This site on a DUF4251 domain-containing protein from Maribacter sp. offers a binder little greasy surface. Aspartates, lysines and small polar residues sit beside an exposed strand, so a nanobody must make contacts that repay the cost of displacing water. All structures here are modeled, and every effect on binding is a prediction rather than a measurement.

Target: MLFKKTLLVYLLMGFVTIGNAQSKAERKKEKAEKALAAYNEFKSLVDSGSYIFKADWVTTAKGRSINIQSGNYHLKVEDGKAEGSLPYFGVSQSAGYGQAAGIAFNADTRDYKVKYNDKKRRATINMNIDAKDEKLQIIMNASAGGSSISVSSSRRNSIRYNGMITKL

Starting nanobody: QVQLQESGGGLVQAGGSLRLSCAASGSDARLKRSGWYRQAPGKQRELLASINGDGDTNYADSVKDRFTISRDNAKNTVYLQINSLKPEDTAVYYCNSLIRTGSYESELYWGQGTQVTVSS

Modelled complex:
């Protein structure tokens, strides 16, 4: 009688373990499906050619990171044009966070290119911009969860920003 | 490589119509998003209409009742039907397209433009 009850307990414990494993696998599958759906929506946003990168942080060429969320800094891409307002921090200093004239432009893009990495669920976006007094190369490494841009300039040291891409 | 070529412009009487075409050539490219623009002398280029890969369209308010954008994916061609033309519509008309150029790559291309002249 005791052995029969013990076997029944082991069978019930095994049954619960199997049920929990199936529930875990189901939750993992749903999470993966949501991540893929978010990535597909992100690709659709990028493919639309109409989005805004909102800059939260800047990293200078010397490696200093500065929070810039309050400044409404951005790179807007719309229909083959790019409009940007980004702070620049370089060798010399000025009052506040802007030591030199910021990076500002509103111009057509050249050599605009998107490359997707479906495995990592990221995109690399390249564009060249002829601003008034400088030539810019912008490389964006973007995802649904976070994005960075690197700005190379013909007149000043390269600089990097971190932020998010959203719908216009 | 991939090229965009506009056609269908020309001289037209006020009240007339034209169909502009923008054909992609040079590969098995798939169009993702396309737009039609115009630029009159001394003015900035303006977006008139766009169409995305799903066929969703968007129009500038100034033209939404007169212009129609469409796409023929089999021909890799985007059209702009421009009706009830006015002298103020006189401009160079441009297309652009974000075009898939590889398994994971897309590039933005611009056409060279086609002249539309509307006489009164």
């Amino acid at each position: 009688m005791l052995f029969k009850k013990t076997l029944l307990v082991y069978l019930l414990m095994g049954f619960v373990t199997i049920g929990n494993a199936q529930s875990k696998a189901e939750r993992k599958k749903e999470k993966a499906e949501k991540a893929l759906a978010a990535y597909n929506e992100f690709k659709s946003l990028v493919d639309s050619g109409s989005y805004i990168f909102k800059a939260d942080w800047v990293t200078t060429a010397k490696g200093r990171s500065i929070n810039i969320q309050s400044g409404n800094y951005h790179l807007k891409v719309e229909d083959g044009k790019a409009e940007g307002s980004l702070p620049y921090f370089g060798v010399s200093q000025s009052a506040g966070y802007g030591q030199a004239a910021g990076i500002a432009f509103n111009a057509d893009t050249r050599d605009y290119k998107v490359k997707y990495n479906d495995k990592k669920r990221r995109a690399t976006i390249n564009m060249n911009i002829d601003a008034k007094d400088e030539k810019l190369q912008i490389i964006m490494n973007a995802s649904a969860g976070g994005s960075s841009i690197s700005v190379s300039s013909s007149r000043r040291n390269s600089i990097r920003y971190n932020g998010m891409i959203t719908k216009l | 490589q991939v090229q965009l070529q506009e056609s269908g412009g020309g001289l037209v009487q006020a009240g007339g119509s034209l169909r502009l075409s923008c054909a992609a050539s040079g590969s098995d490219a798939r169009l993702k998003r396309s737009g039609w623009y115009r630029q009159a002398p001394g003015k900035q280029r303006e977006l008139l209409a766009s169409i995305n890969g799903d066929g969703d369209t968007n129009y500038a308010d100034s033209v939404k009742d007169r212009f129609t954008i469409s796409r023929d994916n089999a021909k890799n061609t985007v059209y702009l039907q421009i009706n009830s033309l006015k002298p103020e519509d006189t401009a160079v008309y441009y297309c652009n397209s974000l075009i898939r150029t590889g398994s994971y790559e897309s590039e933005l291309y611009w056409g060279q433009g086609t002249q539309v002249t509307v006489s009164s």

Numbering runs sequentially along each chain, not by an antibody scheme. At the start, the binder's CDR3 pairs with the backbone of target Y112, V114 and Y116, while CDR1 meets target D47, S48 and D79. Each mutant is compared with its parent, the best design so far, and all substitutions are in the binder.

## Mutant 1

Binder R33 bonds to the backbone of target S48 and forms a salt bridge with D79. N96 grazes target D79 and G80, and L108 rests on target Y112, pairing with its backbone. Is R33→N + N96→H + L108→F likely to make the binder stickier?

Result: No, likely much less sticky. The mutant finds no reliable docking position. Short, neutral asparagine cannot replace the salt bridge, which may contribute.

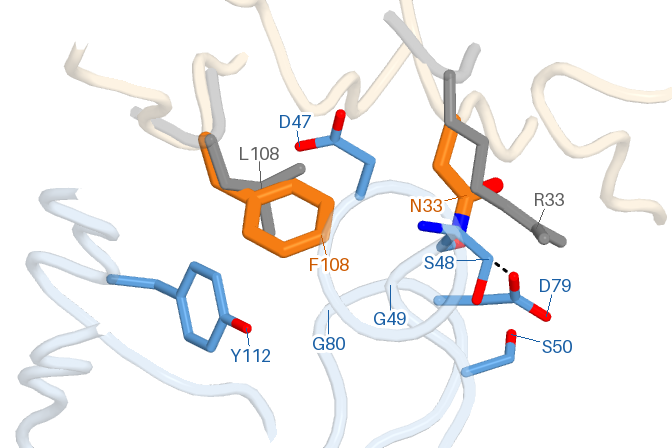
R33→N and L108→F near target S48, D79 and Y112, with old side chains gray, new ones orange and target residues blue. Here and below, any dashes link polar atoms that lie close in one sampled model; some don't hold up in repeat predictions, and the text doesn't count them.

## Mutant 2

Binder Y104 pairs with the backbone of target Y116 and touches D118; N96 and L108 sit as before. Would N96→S + Y104→R + L108→I be worth keeping?

Result: No, predicted binding declines sharply. S96 makes no lasting contact, R104 leans on target Y116 instead of D118, and I108 touches target G80 and Y112. Both backbone pairings survive, so the contacts do not explain so large a drop.

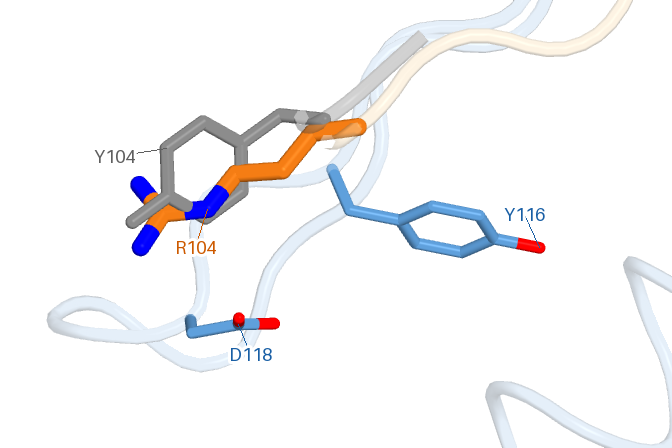
Y104→R beside target Y116 and D118.

## Mutant 3

Binder L98 contacts target D47 and Y112, S106 pairs with the backbone of target V114, and L108 lies on Y112. In what direction, if any, would L98→R + S106→G + L108→W move binding?

Result: Steeply downward in the model, with no dependable bound arrangement. Glycine may loosen the pairing strand, and two larger side chains may crowd target Y112.

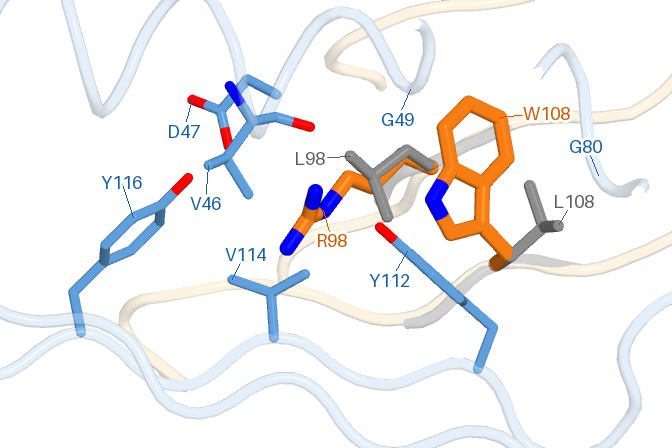
L108→W and L98→R near target D47 and Y112, overlaid on the parent's pose.

## Mutant 4

Binder K32 forms a salt bridge with target D47, and Y104 touches target D118. Can K32→N + Y104→I be regarded as beneficial?

Result: No, it is predicted to be strongly detrimental. N32 only brushes target D47, while I104 keeps its backbone bond and rests on target K115. Binder E107 also loses its salt bridge with target K113. The weakened contact with D47 is one plausible cause.

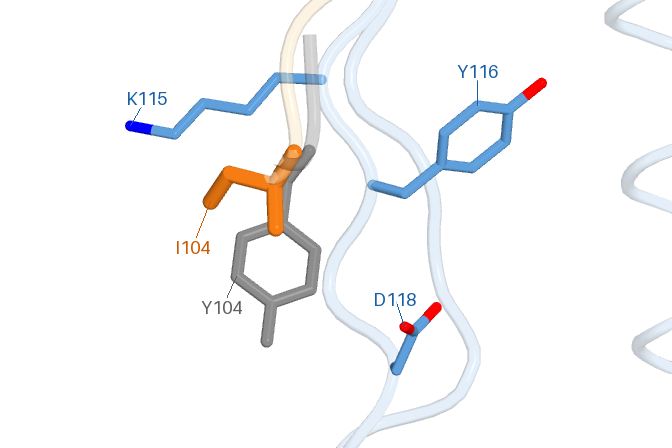
Y104→I beside target K115, Y116 and D118.

## Mutant 5

Binder R33 engages target S48 and D79, N96 skims D79 and G80, and Y104 meets Y116 and D118. Does R33→Y + N96→Y + Y104→W make a better or a worse binder?

Result: A worse one, as modeled. Y33 lies across target D47, S48 and G49, Y96 hydrogen-bonds to D79, and W104 retains the old contacts. The added contact apparently fails to make up for the lost salt bridge to D79.

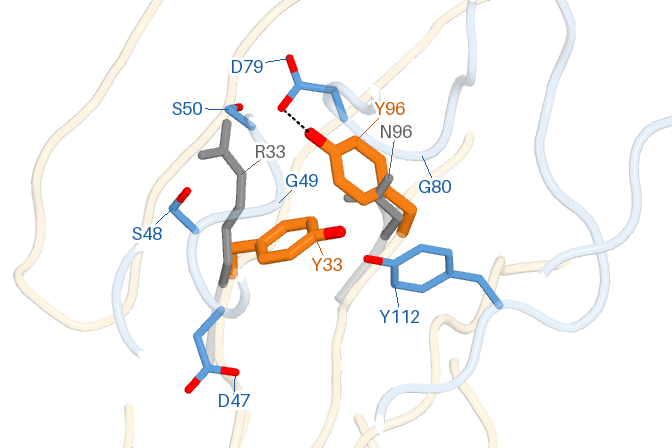
R33→Y and N96→Y near target S48, G49 and D79.

## Mutant 6

Binder K32 and R33 form salt bridges with target D47 and D79, respectively, and L108 lies on target Y112. How does K32→R + R33→Y + L108→H change affinity?

Result: It probably lowers it greatly. No convincing complex emerges. Losing the charge at 33 and placing a polar ring at 108 could both contribute.

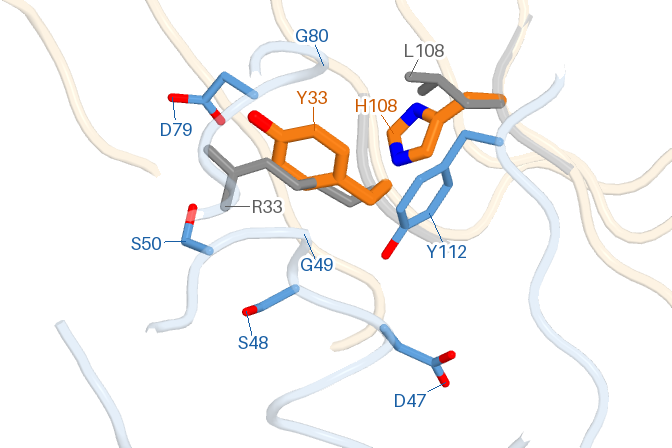
R33→Y and L108→H near target D79 and Y112, superimposed on the parent's pose.

## Mutant 7

Binder R33 holds target S48 and D79, Y104 meets Y116 and D118, and E107 forms a salt bridge with K113. Is R33→K + Y104→T + E107→R likely to make the binder stickier?

Result: Yes, likely stickier, and this mutant becomes the parent. K33 keeps the D79 salt bridge and gains a hydrogen bond to target S50. T104 preserves the backbone pairing, and threonine generally suits strands. R107 lies against target K113 despite their like charges, so the former salt bridge appears dispensable. No single substitution can take the credit.

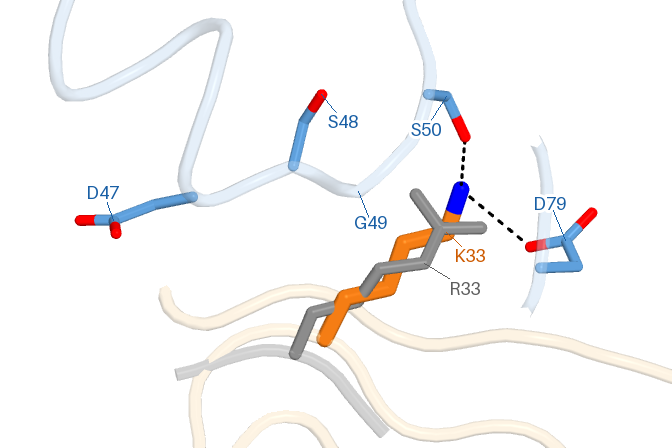
R33→K among target S48, S50 and D79.

## Mutant 8

Binder I99 and G102 make no lasting target contact, while S106 pairs with the backbone of target V114. Would I99→V + G102→S + S106→V be worth keeping?

Result: Yes, predicted binding improves, and all three carry forward. V106 keeps the backbone bond, and V99 and S102 remain off the target. Binder K33 and L98 lose contact with target S48 and D47, respectively. The contacts do not explain the gain, though valine's preference for strands may steady CDR3.

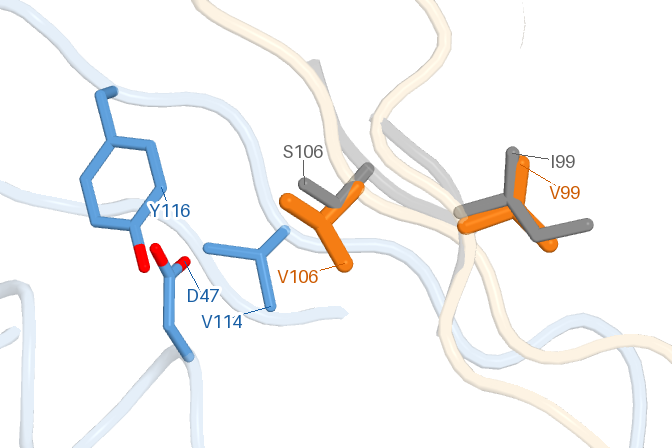
S106→V and I99→V, with target D47, V114 and Y116.

## Mutant 9

Binder K32 lies against target D47 in a salt bridge, and D56 in CDR2 has no steady partner on the target. In what direction, if any, would K32→L + D56→G move binding?

Result: Upward in the model, making this the new parent. L32 still rests on target D47, G56 stays clear, and binder framework residue L47 now touches target D79. Close fit at 32 may matter more than charge, although removing an acid at 56 could also help near this acidic patch.

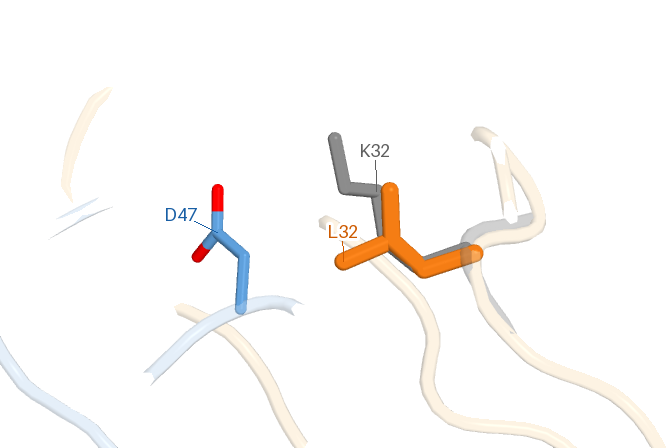
K32→L beside target D47.

## Mutant 10

Binder L32 contacts target D47, and L108 now nestles against target G80 and Y112. Can L32→S + L108→Q be regarded as beneficial?

Result: No, it is expected to be highly detrimental. S32 scarcely reaches target D47. Q108 keeps Y112 and hydrogen-bonds to target T109, but leaves G80. One new polar bond seems poor compensation for two leucines' nonpolar contact.

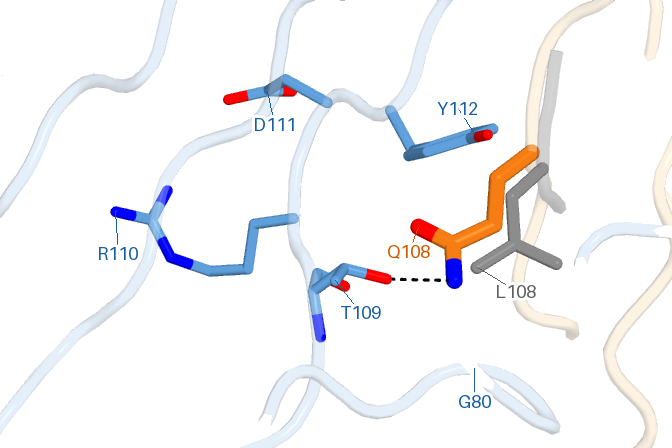
L108→Q near target G80, T109 and Y112.

## Mutant 11

In this parent, binder L98 touches target Y112, R100 forms a salt bridge with D47, and R107 lies along K113. Does L98→F + R100→L + R107→K make a better or a worse binder?

Result: A far worse one, by prediction. F98 contacts target G49 and Y112, and K107 stays on K113, but L100 lets go of the target. Binder L32, L47 and L108 also lose contact with target D47, D79 and G80, respectively. The missing salt bridge or the bulkier ring may unseat the binder.

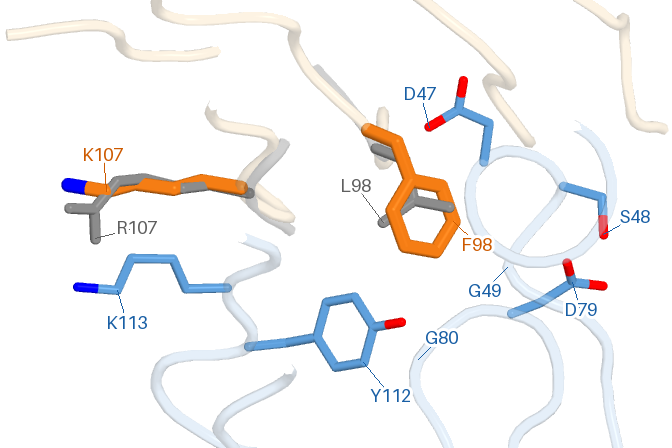
L98→F and R107→K near target G49, Y112 and K113.

## Mutant 12

Binder L32 touches target D47, K33 bonds to S50 and D79, and L108 covers G80 and Y112. How does L32→R + K33→F + L108→I change affinity?

Result: It probably lowers it greatly, and no trustworthy docking is found. Phenylalanine can make neither of K33's polar bonds, a plausible cause that is not tested alone.

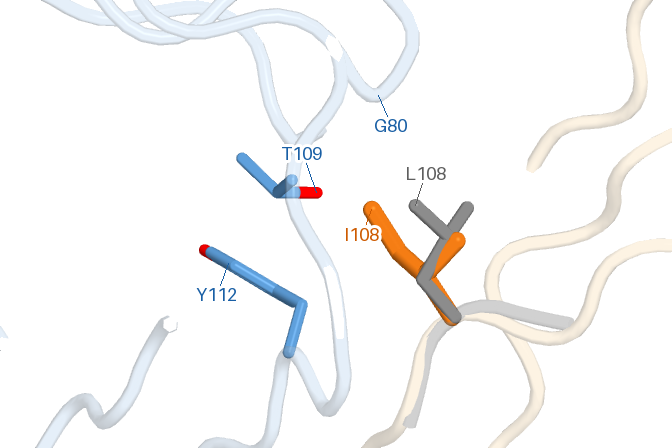
L108→I near target G80, T109 and Y112.

## Mutant 13

Binder L98 rests on target Y112. T104 now hydrogen-bonds to target K115 and lies against Y116, besides pairing with its backbone. Is L98→V + T104→Y likely to make the binder stickier?

Result: No, likely less sticky. V98 leaves target Y112 and only skims D47, S48 and G49, while Y104 retains just the backbone bond. Valine may be too short, and tyrosine seems to fit this spot less closely than threonine.

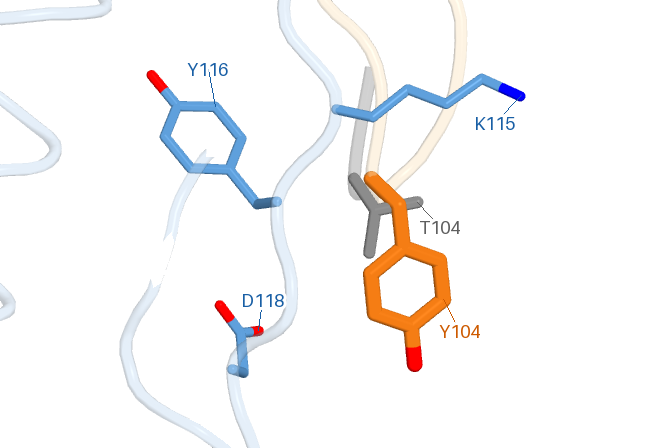
T104→Y beside target K115, Y116 and D118.

## Mutant 14

Binder L98 touches target Y112, V106 pairs with V114, and L108 covers G80 and Y112. Would L98→I + V106→I + L108→F be worth keeping?

Result: Not especially; predicted binding barely changes, and the parent stays. I98 shifts to target S48, I106 adds contact with V114, and F108 extends to D79. Binder Y37 and L47 lose their contacts with target D79, perhaps canceling the gains. Phenylalanine at 108 is tolerated here, so it need not be what undid mutant 1.

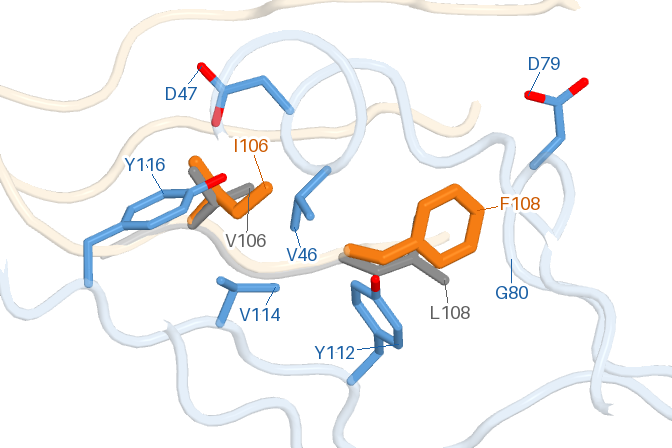
V106→I and L108→F near target D79, Y112 and V114.

## Mutant 15

Binder L32 lies on target D47, and K33 engages target S50 and D79. In what direction, if any, would L32→W + K33→S move binding?

Result: Far downward in the model. W32 still touches target D47, but S33 trades both of lysine's partners for target S48. Losing the positive charge near D79 is again a likely factor.

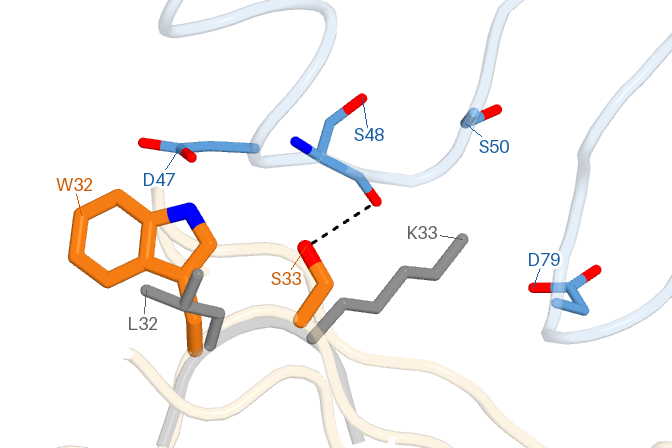
K33→S and L32→W near target D47, S48, S50 and D79.

## What this target wants

The best design is mutant 9, with a confidently modeled interface and far better predicted binding than the start. It carries K32→L + R33→K + D56→G + I99→V + G102→S + Y104→T + S106→V + E107→R.

Final nanobody: QVQLQESGGGLVQAGGSLRLSCAASGSDARLLKSGWYRQAPGKQRELLASINGDGGTNYADSVKDRFTISRDNAKNTVYLQINSLKPEDTAVYYCNSLVRTSSTEVRLYWGQGTQVTVSS

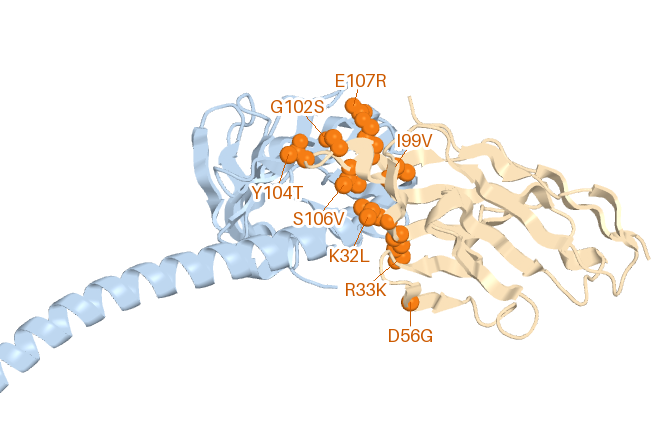
The final complex, with the target pale blue, the binder pale orange and side chains that differ from the start as orange spheres.

The predictions favor a CDR3 that pairs with target Y116, V114 and Y112 through binder positions 104, 106 and 108. Threonine suits 104, a branched nonpolar residue suits 106, and leucine suits both 108 and 98, against target Y112. Position 107 need not complement the charge of target K113.

At the acidic patch, they favor lysine at binder 33 for target D79 and S50, and leucine at 32 with arginine at 100 for target D47. Binder framework residues Y37 and L47 support the contact with D79, and R45 forms a salt bridge with target D108.

Since substitutions always come in groups, the warnings are inferences. The predictions argue against removing the positive charge at 33, which accompanies a loss every time, and against small polar residues at 32, polar ones at 108, or a return to bulky side chains at 104.